# Fitting a helical minibinder to a Corynebacterium glaucum protein

Our target was a cardiolipin synthase N-terminal domain-containing protein from Corynebacterium glaucum, possibly just one domain of it. The site was a largely helical surface, mostly hydrophobic, with some charged and polar residues.

The target sequence: MEKNPLAELADHLLAALREGWNSLSRGQRRALGAVLVVDSTAKAIALADLARANKRRVRGPKWAWAPLITFVDILGWVSYFAAGKKR

We began with a 75-residue minibinder of two helices: PSAEEALEIAEEGLEALIEAIEDALEAVEEALEEAEKNPGSSPHVIAFYRFLRTMLRTKYNTARTSLRFVRELRQ

Predicted starting complex, target first:
Amino acid sequence: MEKNPLAELADHLLAALREGWNSLSRGQRRALGAVLVVDSTAKAIALADLARANKRRVRGPKWAWAPLITFVDILGWVSYFAAGKKR
Amino acid sequence: PSAEEALEIAEEGLEALIEAIEDALEAVEEALEEAEKNPGSSPHVIAFYRFLRTMLRTKYNTARTSLRFVRELRQ
Repeated sequence: MEKNPLAELADHLLAALREGWNSLSRGQRRALGAVLVVDSTAKAIALADLARANKRRVRGPKWAWAPLITFVDILGWVSYFAAGKKR
Repeated sequence: PSAEEALEIAEEGLEALIEAIEDALEAVEEALEEAEKNPGSSPHVIAFYRFLRTMLRTKYNTARTSLRFVRELRQ
């Protein structure tokens, strides 16, 4: 059976990612990894705070904040810390 | 945490993120420059590095703007 076009595209993308990643120096890989770690850590802290927060203290529904923090990059966790809870 | 403590966390997190992105951009730009100078380089590797550069630049600009807002809120 022939491979479908999506499987071929995925194989080529994975090969490009692997080749590009392998061409980077150790320091370059660490620099890229640091961005991921800092961003993920900030998201985790925000989600933990949201989970423990009293729903009356949160501006808007908690169910809306969780996807915002998780999927809307920097704006999600910054918005939560800056304005997500009432005084 | 208090409202002021939350803003401090956001400011410190953004400062750390900006520094990490600056280093990552320098790394990607160096890798891209080397790849573009080499006639044997794979075009899809070059395209991947250009995509990363664009994503990191966008993330950098967002982080910088967010940091300004957080600092203004703390004044």

Binder helix 1 ran along the target from Phe81 to Gln28. Helix 2 lay against the target's Gly20, Ile74 and Val78, and its Lys59 formed salt bridges with the target's Asp39 and Asp73.

Each trial mutated the best binder so far, which we'll call the template, and was compared with it. Every structure and every change in binding here was computed, and none was measured.

## Trial 1: A24I and L73F

With A24I and L73F together, predicted affinity was far lower. Binder Ala24, in helix 1, had nestled against the target's Ala31 and Leu32, while Leu73, in helix 2, only grazed target Ala82. The mutant had no reliable bound structure. Either larger side chain might have crowded the interface, and this trial could not separate them.

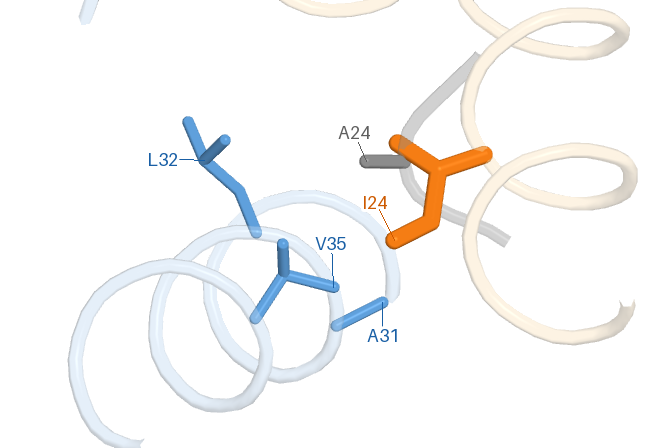
A24I beside target Ala31, Leu32 and Val35, with the old side chain gray, the new one orange and target residues blue. Dashes in these pictures mark polar contacts in a single prediction; the text counts only contacts that most of the models share.

## Trial 2: G13L

G13L was expected to enhance affinity greatly. In helix 1, glycine had hardly reached the target's Val38 and Trp77. Leucine rested against target Ala42, Trp77 and Phe81, and binder Pro1 gained contact with target Asp49. Leucine probably filled an empty hydrophobic space, and it also favors a helix more than glycine does. This became the template.

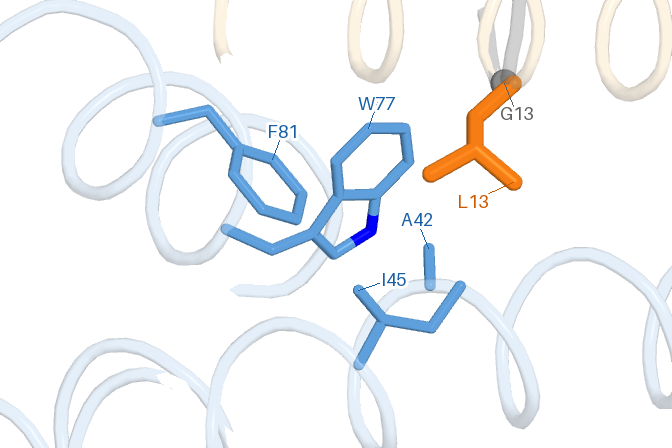
G13L with target Ala42, Ile45, Trp77 and Phe81.

## Trial 3: A10I

Predicted affinity was much lower with A10I. Binder Ala10, a helical turn from Leu13, had sat against the target's Phe81. With isoleucine, the complex could not be modelled with confidence, suggesting too little room for a branched side chain beside that ring.

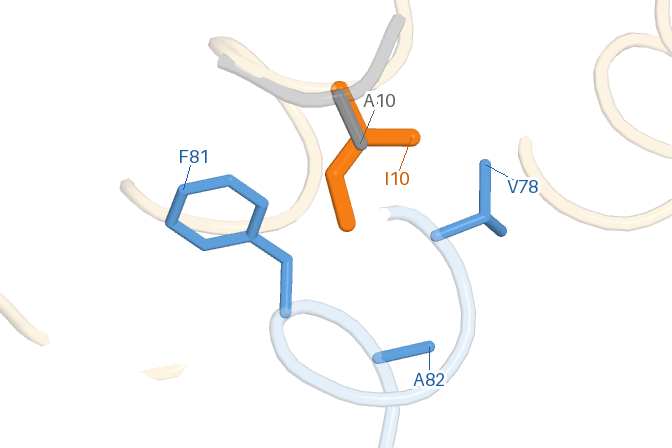
A10I with target Val78, Phe81 and Ala82.

## Trial 4: Y49N and S66V

The pair Y49N and S66V, both in helix 2, was expected to reduce affinity. Binder Tyr49 had hydrogen-bonded to the backbone of target Gly20 and leaned on Gly20 and Leu24; asparagine only brushed Leu24. Valine at 66 kept serine's contact with target Val78 and added Ile74.

Other contacts shifted too, with binder Leu13 losing target Phe81 and binder Val28 losing target Leu32. Removing the tyrosine was a plausible cause of the decline, but neither mutation was tested alone.

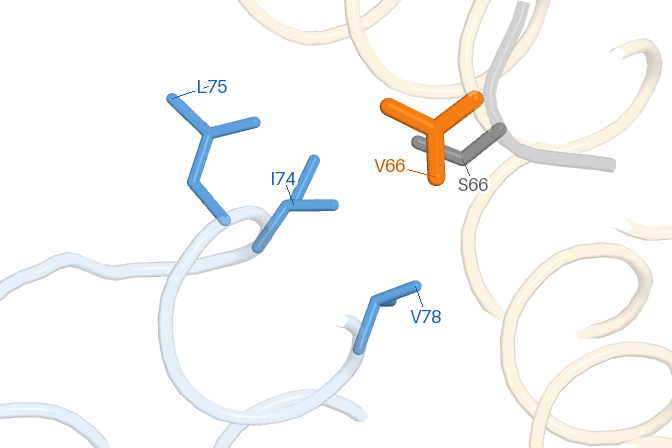
S66V with target Ile74, Leu75 and Val78.

## Trial 5: H44Y and V70I

Combining H44Y and V70I gave higher predicted affinity. These binder positions lay toward opposite ends of helix 2. In the template, His44 had only skimmed target Ala16, whereas tyrosine met target His12. Isoleucine at 70, longer than valine by a methylene group, turned a marginal contact with target Val78 into a snug one. Either could have helped, and both went into the new template.

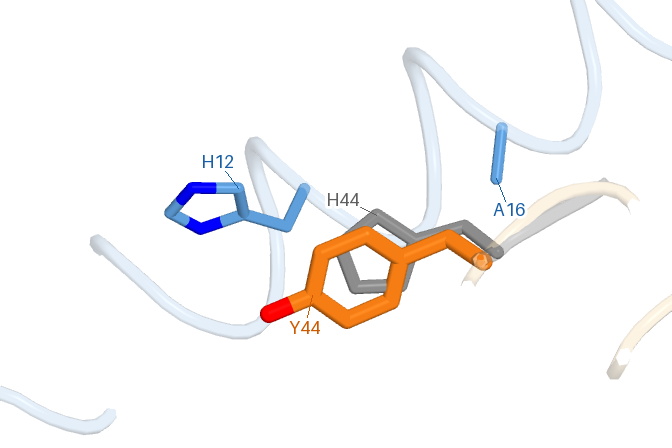
H44Y with target His12 and Ala16.

## Trial 6: E30D

E30D left predicted affinity about the same. At this helix 1 position, glutamate and the shorter aspartate both just skirted the target's Gln28. The charge was preserved and there was little contact to lose. The template kept glutamate.

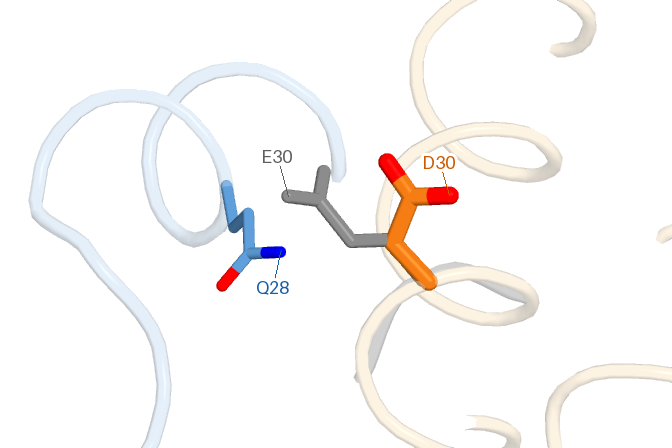
E30D with target Gln28.

## Trial 7: L14F

L14F was expected to reduce affinity sharply. Binder Leu14, in helix 1, had fitted against the target's Trp77 and Val78, and the mutant yielded no dependable complex. Phenylalanine is hydrophobic too, but its broad, rigid ring probably did not fit the space leucine occupied.

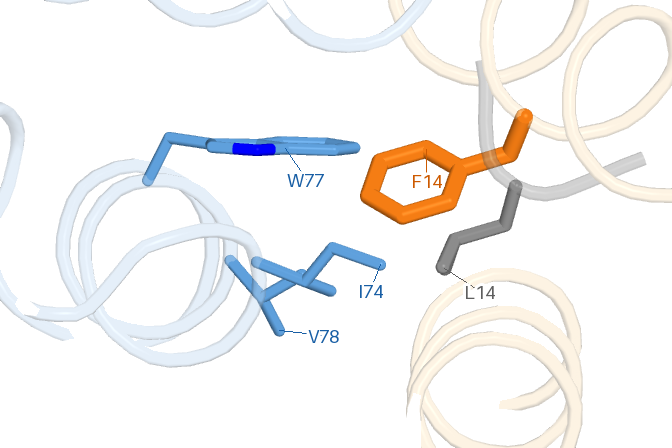
L14F with target Ile74, Trp77 and Val78.

## Trial 8: L73F

On its own, L73F gave lower predicted affinity. Near the end of helix 2, phenylalanine made fuller contact with target Ala82 than leucine had, so the contacts did not explain the loss. This mutation may have contributed in trial 1, although the template had since changed.

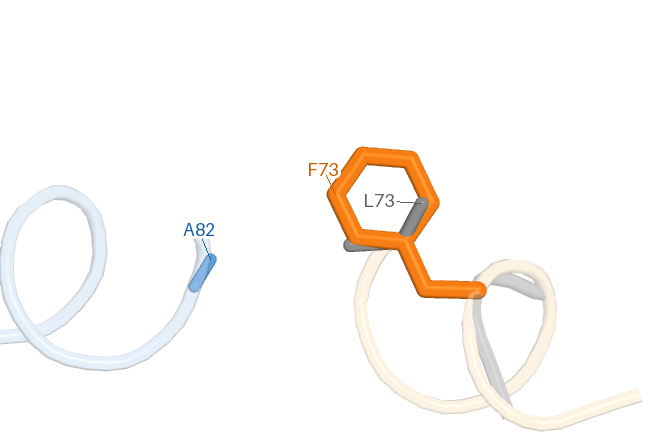
L73F with target Ala82.

## Trial 9: A10K

With A10K, predicted affinity was far lower. Alanine's close approach to target Phe81 gave way to an uncertain binding arrangement. Lysine is flexible and charged, and isoleucine is branched and nonpolar, yet both fared badly at binder position 10. Size was the likely common problem.

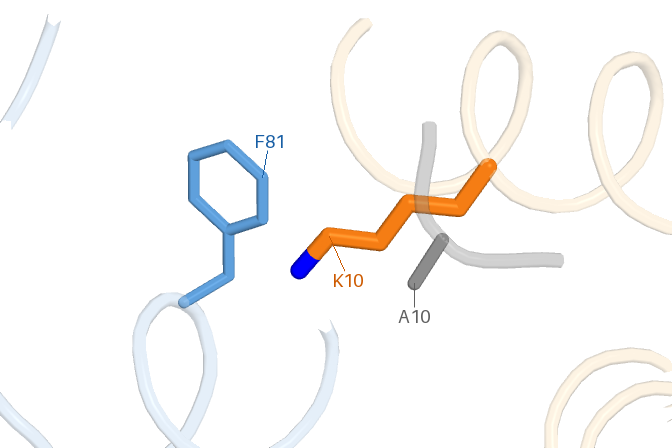
A10K with target Phe81.

## Trial 10: Y44S

Y44S was expected to make little difference to affinity. Serine gave up tyrosine's contact with target His12 and scarcely reached Ala16, while binder Leu52 picked up target Leu32. The ring at 44 therefore seemed dispensable, though the template retained it.

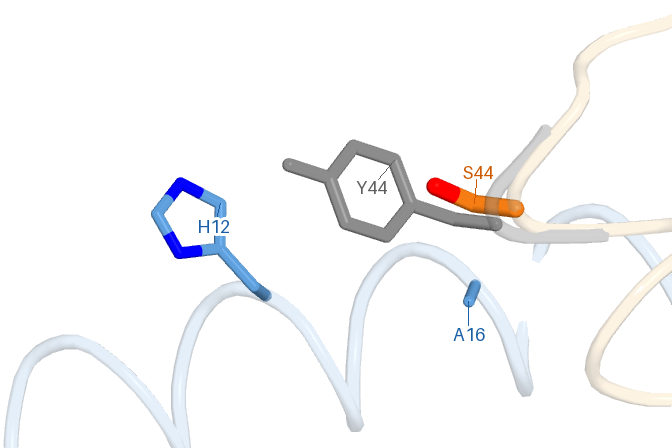
Y44S with target His12 and Ala16.

## Trial 11: F48Y

Predicted affinity was essentially unchanged by F48Y. In helix 2, either ring lay against the target's Leu17 and Gly20. The added hydroxyl was apparently tolerated without finding a useful partner, and Phe48 stayed.

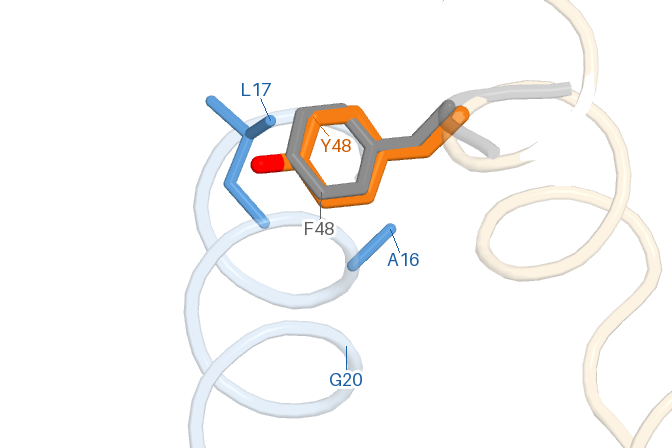
F48Y with target Ala16, Leu17 and Gly20.

## Trial 12: I9L

I9L also had little effect on predicted affinity. Both isomers touched target Phe81 from helix 1, so the position of the branch seemed unimportant here. The template kept isoleucine.

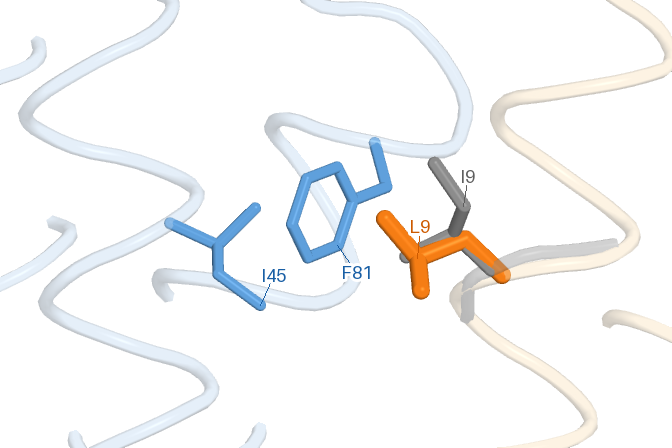
I9L with target Ile45 and Phe81.

## Trial 13: I70A

A large reduction in affinity was expected from I70A. Binder Ile70 had rested on target Val78, but alanine held no stable contact with the target. A new contact between binder Val45 and target Ala16 did not compensate. A methyl group was probably too short to cover this hydrophobic spot.

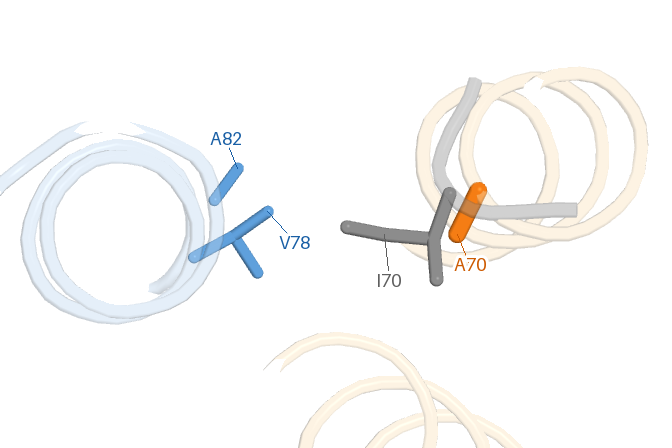
I70A with target Val78 and Ala82.

## Trial 14: L13G

Reverting to glycine with L13G lowered predicted affinity. Leucine's contacts with target Ala42, Trp77 and Phe81 dwindled to a faint touch on Val38 and Trp77, and binder Leu17 lost Trp77 too. This supported the idea that Leu13 filled a useful space.

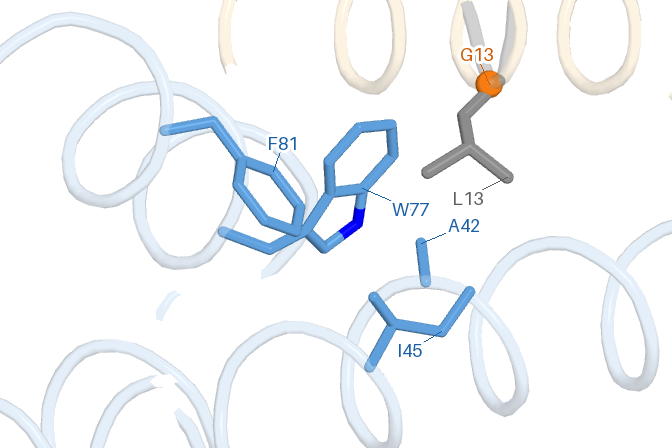
L13G with target Ala42, Ile45, Trp77 and Phe81.

## Trial 15: L13N

L13N was expected to reduce affinity. Asparagine, roughly leucine's size, still reached target Ala42 and Trp77 but lost Phe81. Its polar amide was probably a poor match for these surroundings, so position 13 seemed to need nonpolar character as well as volume.

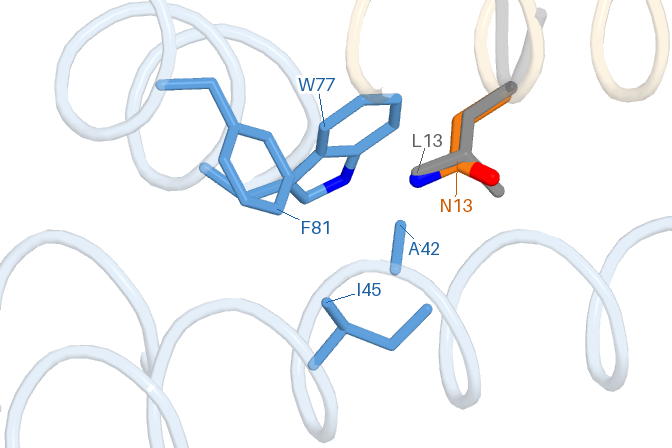
L13N with target Ala42, Ile45, Trp77 and Phe81.

## Trial 16: L17W and A63V

Predicted affinity was much lower for L17W with A63V. Binder Leu17, in helix 1, had sat among the target's Val38, Ile74 and Trp77, while Ala63, in helix 2, only approached Ile74. No convincing complex emerged. Enlarging both may have overfilled the region around Ile74, though neither could be blamed individually.

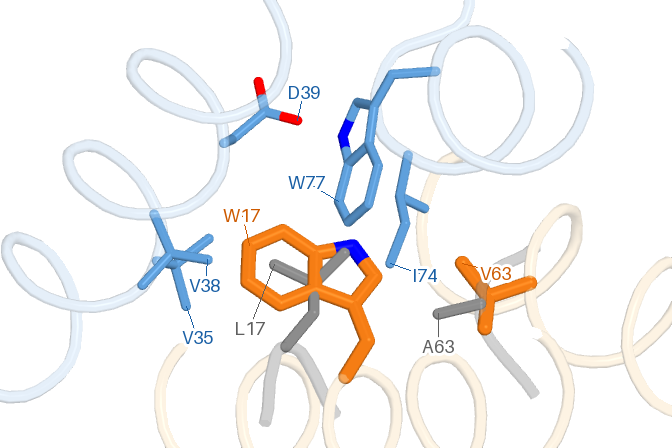
L17W and A63V with target Val35, Val38, Asp39, Ile74 and Trp77.

## Trial 17: P1M

P1M was expected to enhance affinity. At the binder's N-terminus, just ahead of helix 1, proline had only glancing contact with target Asp49 and Lys85. Methionine made backbone hydrogen bonds to both and lay against Asp49 and Phe81. Removing proline's ring may have freed the backbone, while the longer side chain reached hydrophobic surface. This became the template.

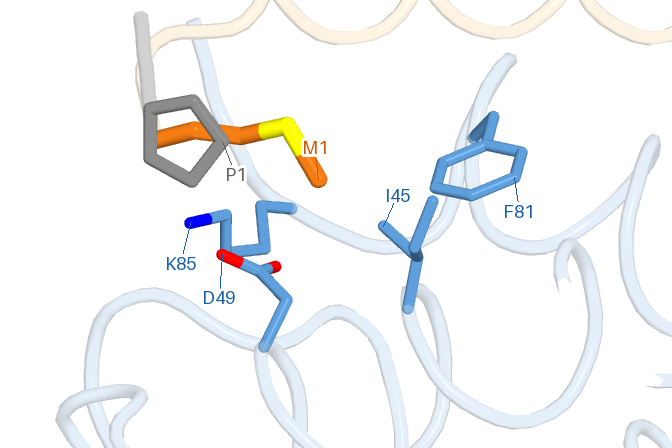
P1M with target Ile45, Asp49, Phe81 and Lys85.

## Trial 18: E11D

With E11D, predicted affinity held roughly steady. Neither acidic side chain maintained contact with the target from this helix 1 position, so shortening it presumably mattered little. Glutamate remained.

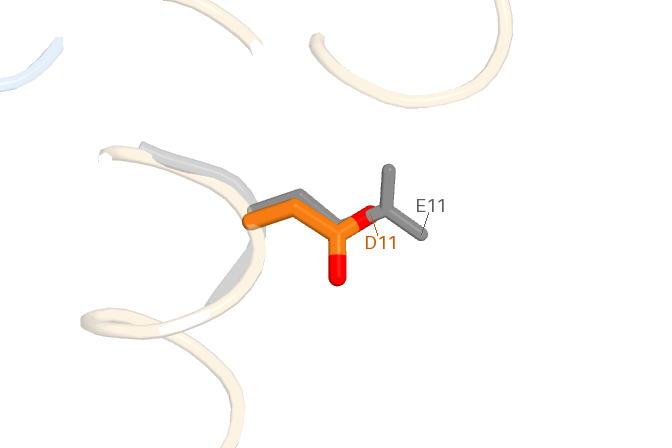
E11D, with no target residue near enough to be drawn.

## Trial 19: I70V

I70V was expected to leave affinity about the same, although valine's contact with target Val78 was slighter than isoleucine's. Given the result with alanine, valine apparently supplied enough bulk. Since Y44S had also been neutral, the gain in trial 5 could not be assigned to either mutation. Ile70 was kept.

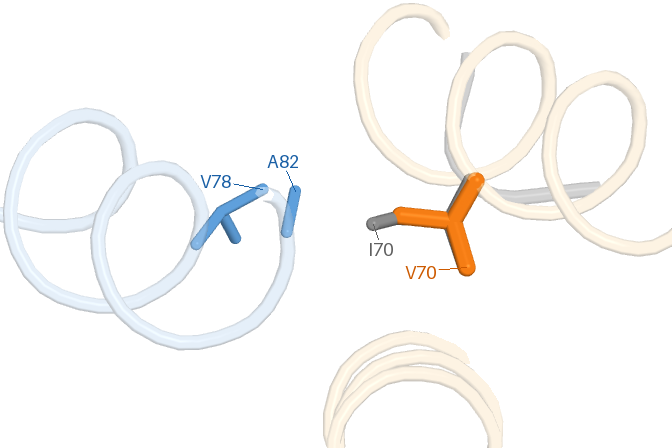
I70V with target Val78 and Ala82.

## What the predictions favored

The best design came from trial 17 and carried P1M, G13L, H44Y and V70I. Its interface was modelled with confidence, and its predicted affinity was far higher than the starting design's.

Its sequence: MSAEEALEIAEELLEALIEAIEDALEAVEEALEEAEKNPGSSPYVIAFYRFLRTMLRTKYNTARTSLRFIRELRQ

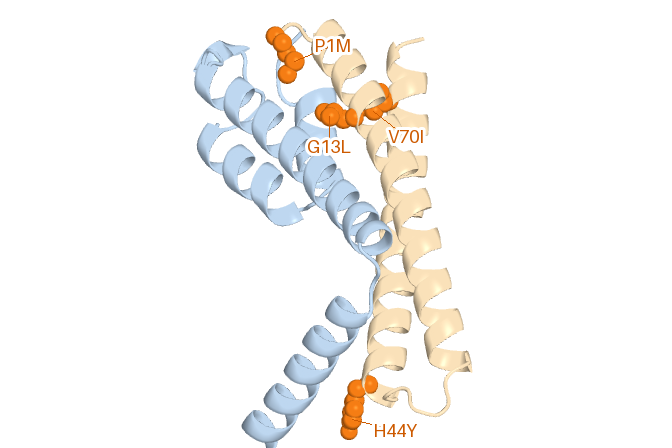
The final complex, with the target pale blue, the binder pale orange and side chains that differ from the start as orange spheres.

The predictions favored a hydrophobic binder face closely fitted to the target's Ile74, Trp77, Val78 and Phe81. On helix 1, that meant a small alanine at 10 and leucines at 13 and 14, with methionine at the N-terminus reaching Phe81 and hydrogen-bonding through its backbone. On helix 2, position 70 needed isoleucine or valine beside target Val78, position 48 accepted phenylalanine or tyrosine, and position 44 was permissive.

Binder Leu17, Ala24 and Tyr49 also carried the interface, but were changed only in pairs, so their requirements were less certain. The salt bridges from binder Lys59 to target Asp39 and Asp73 were present in the final design and were never tested.

The changes to avoid were enlarging Ala10, putting phenylalanine at 14 or 73, leaving 13 empty or polar, and trimming 70 to alanine. Overall, the predictions favored adding nonpolar bulk where this target left room and preserving side-chain size where the fit was already close.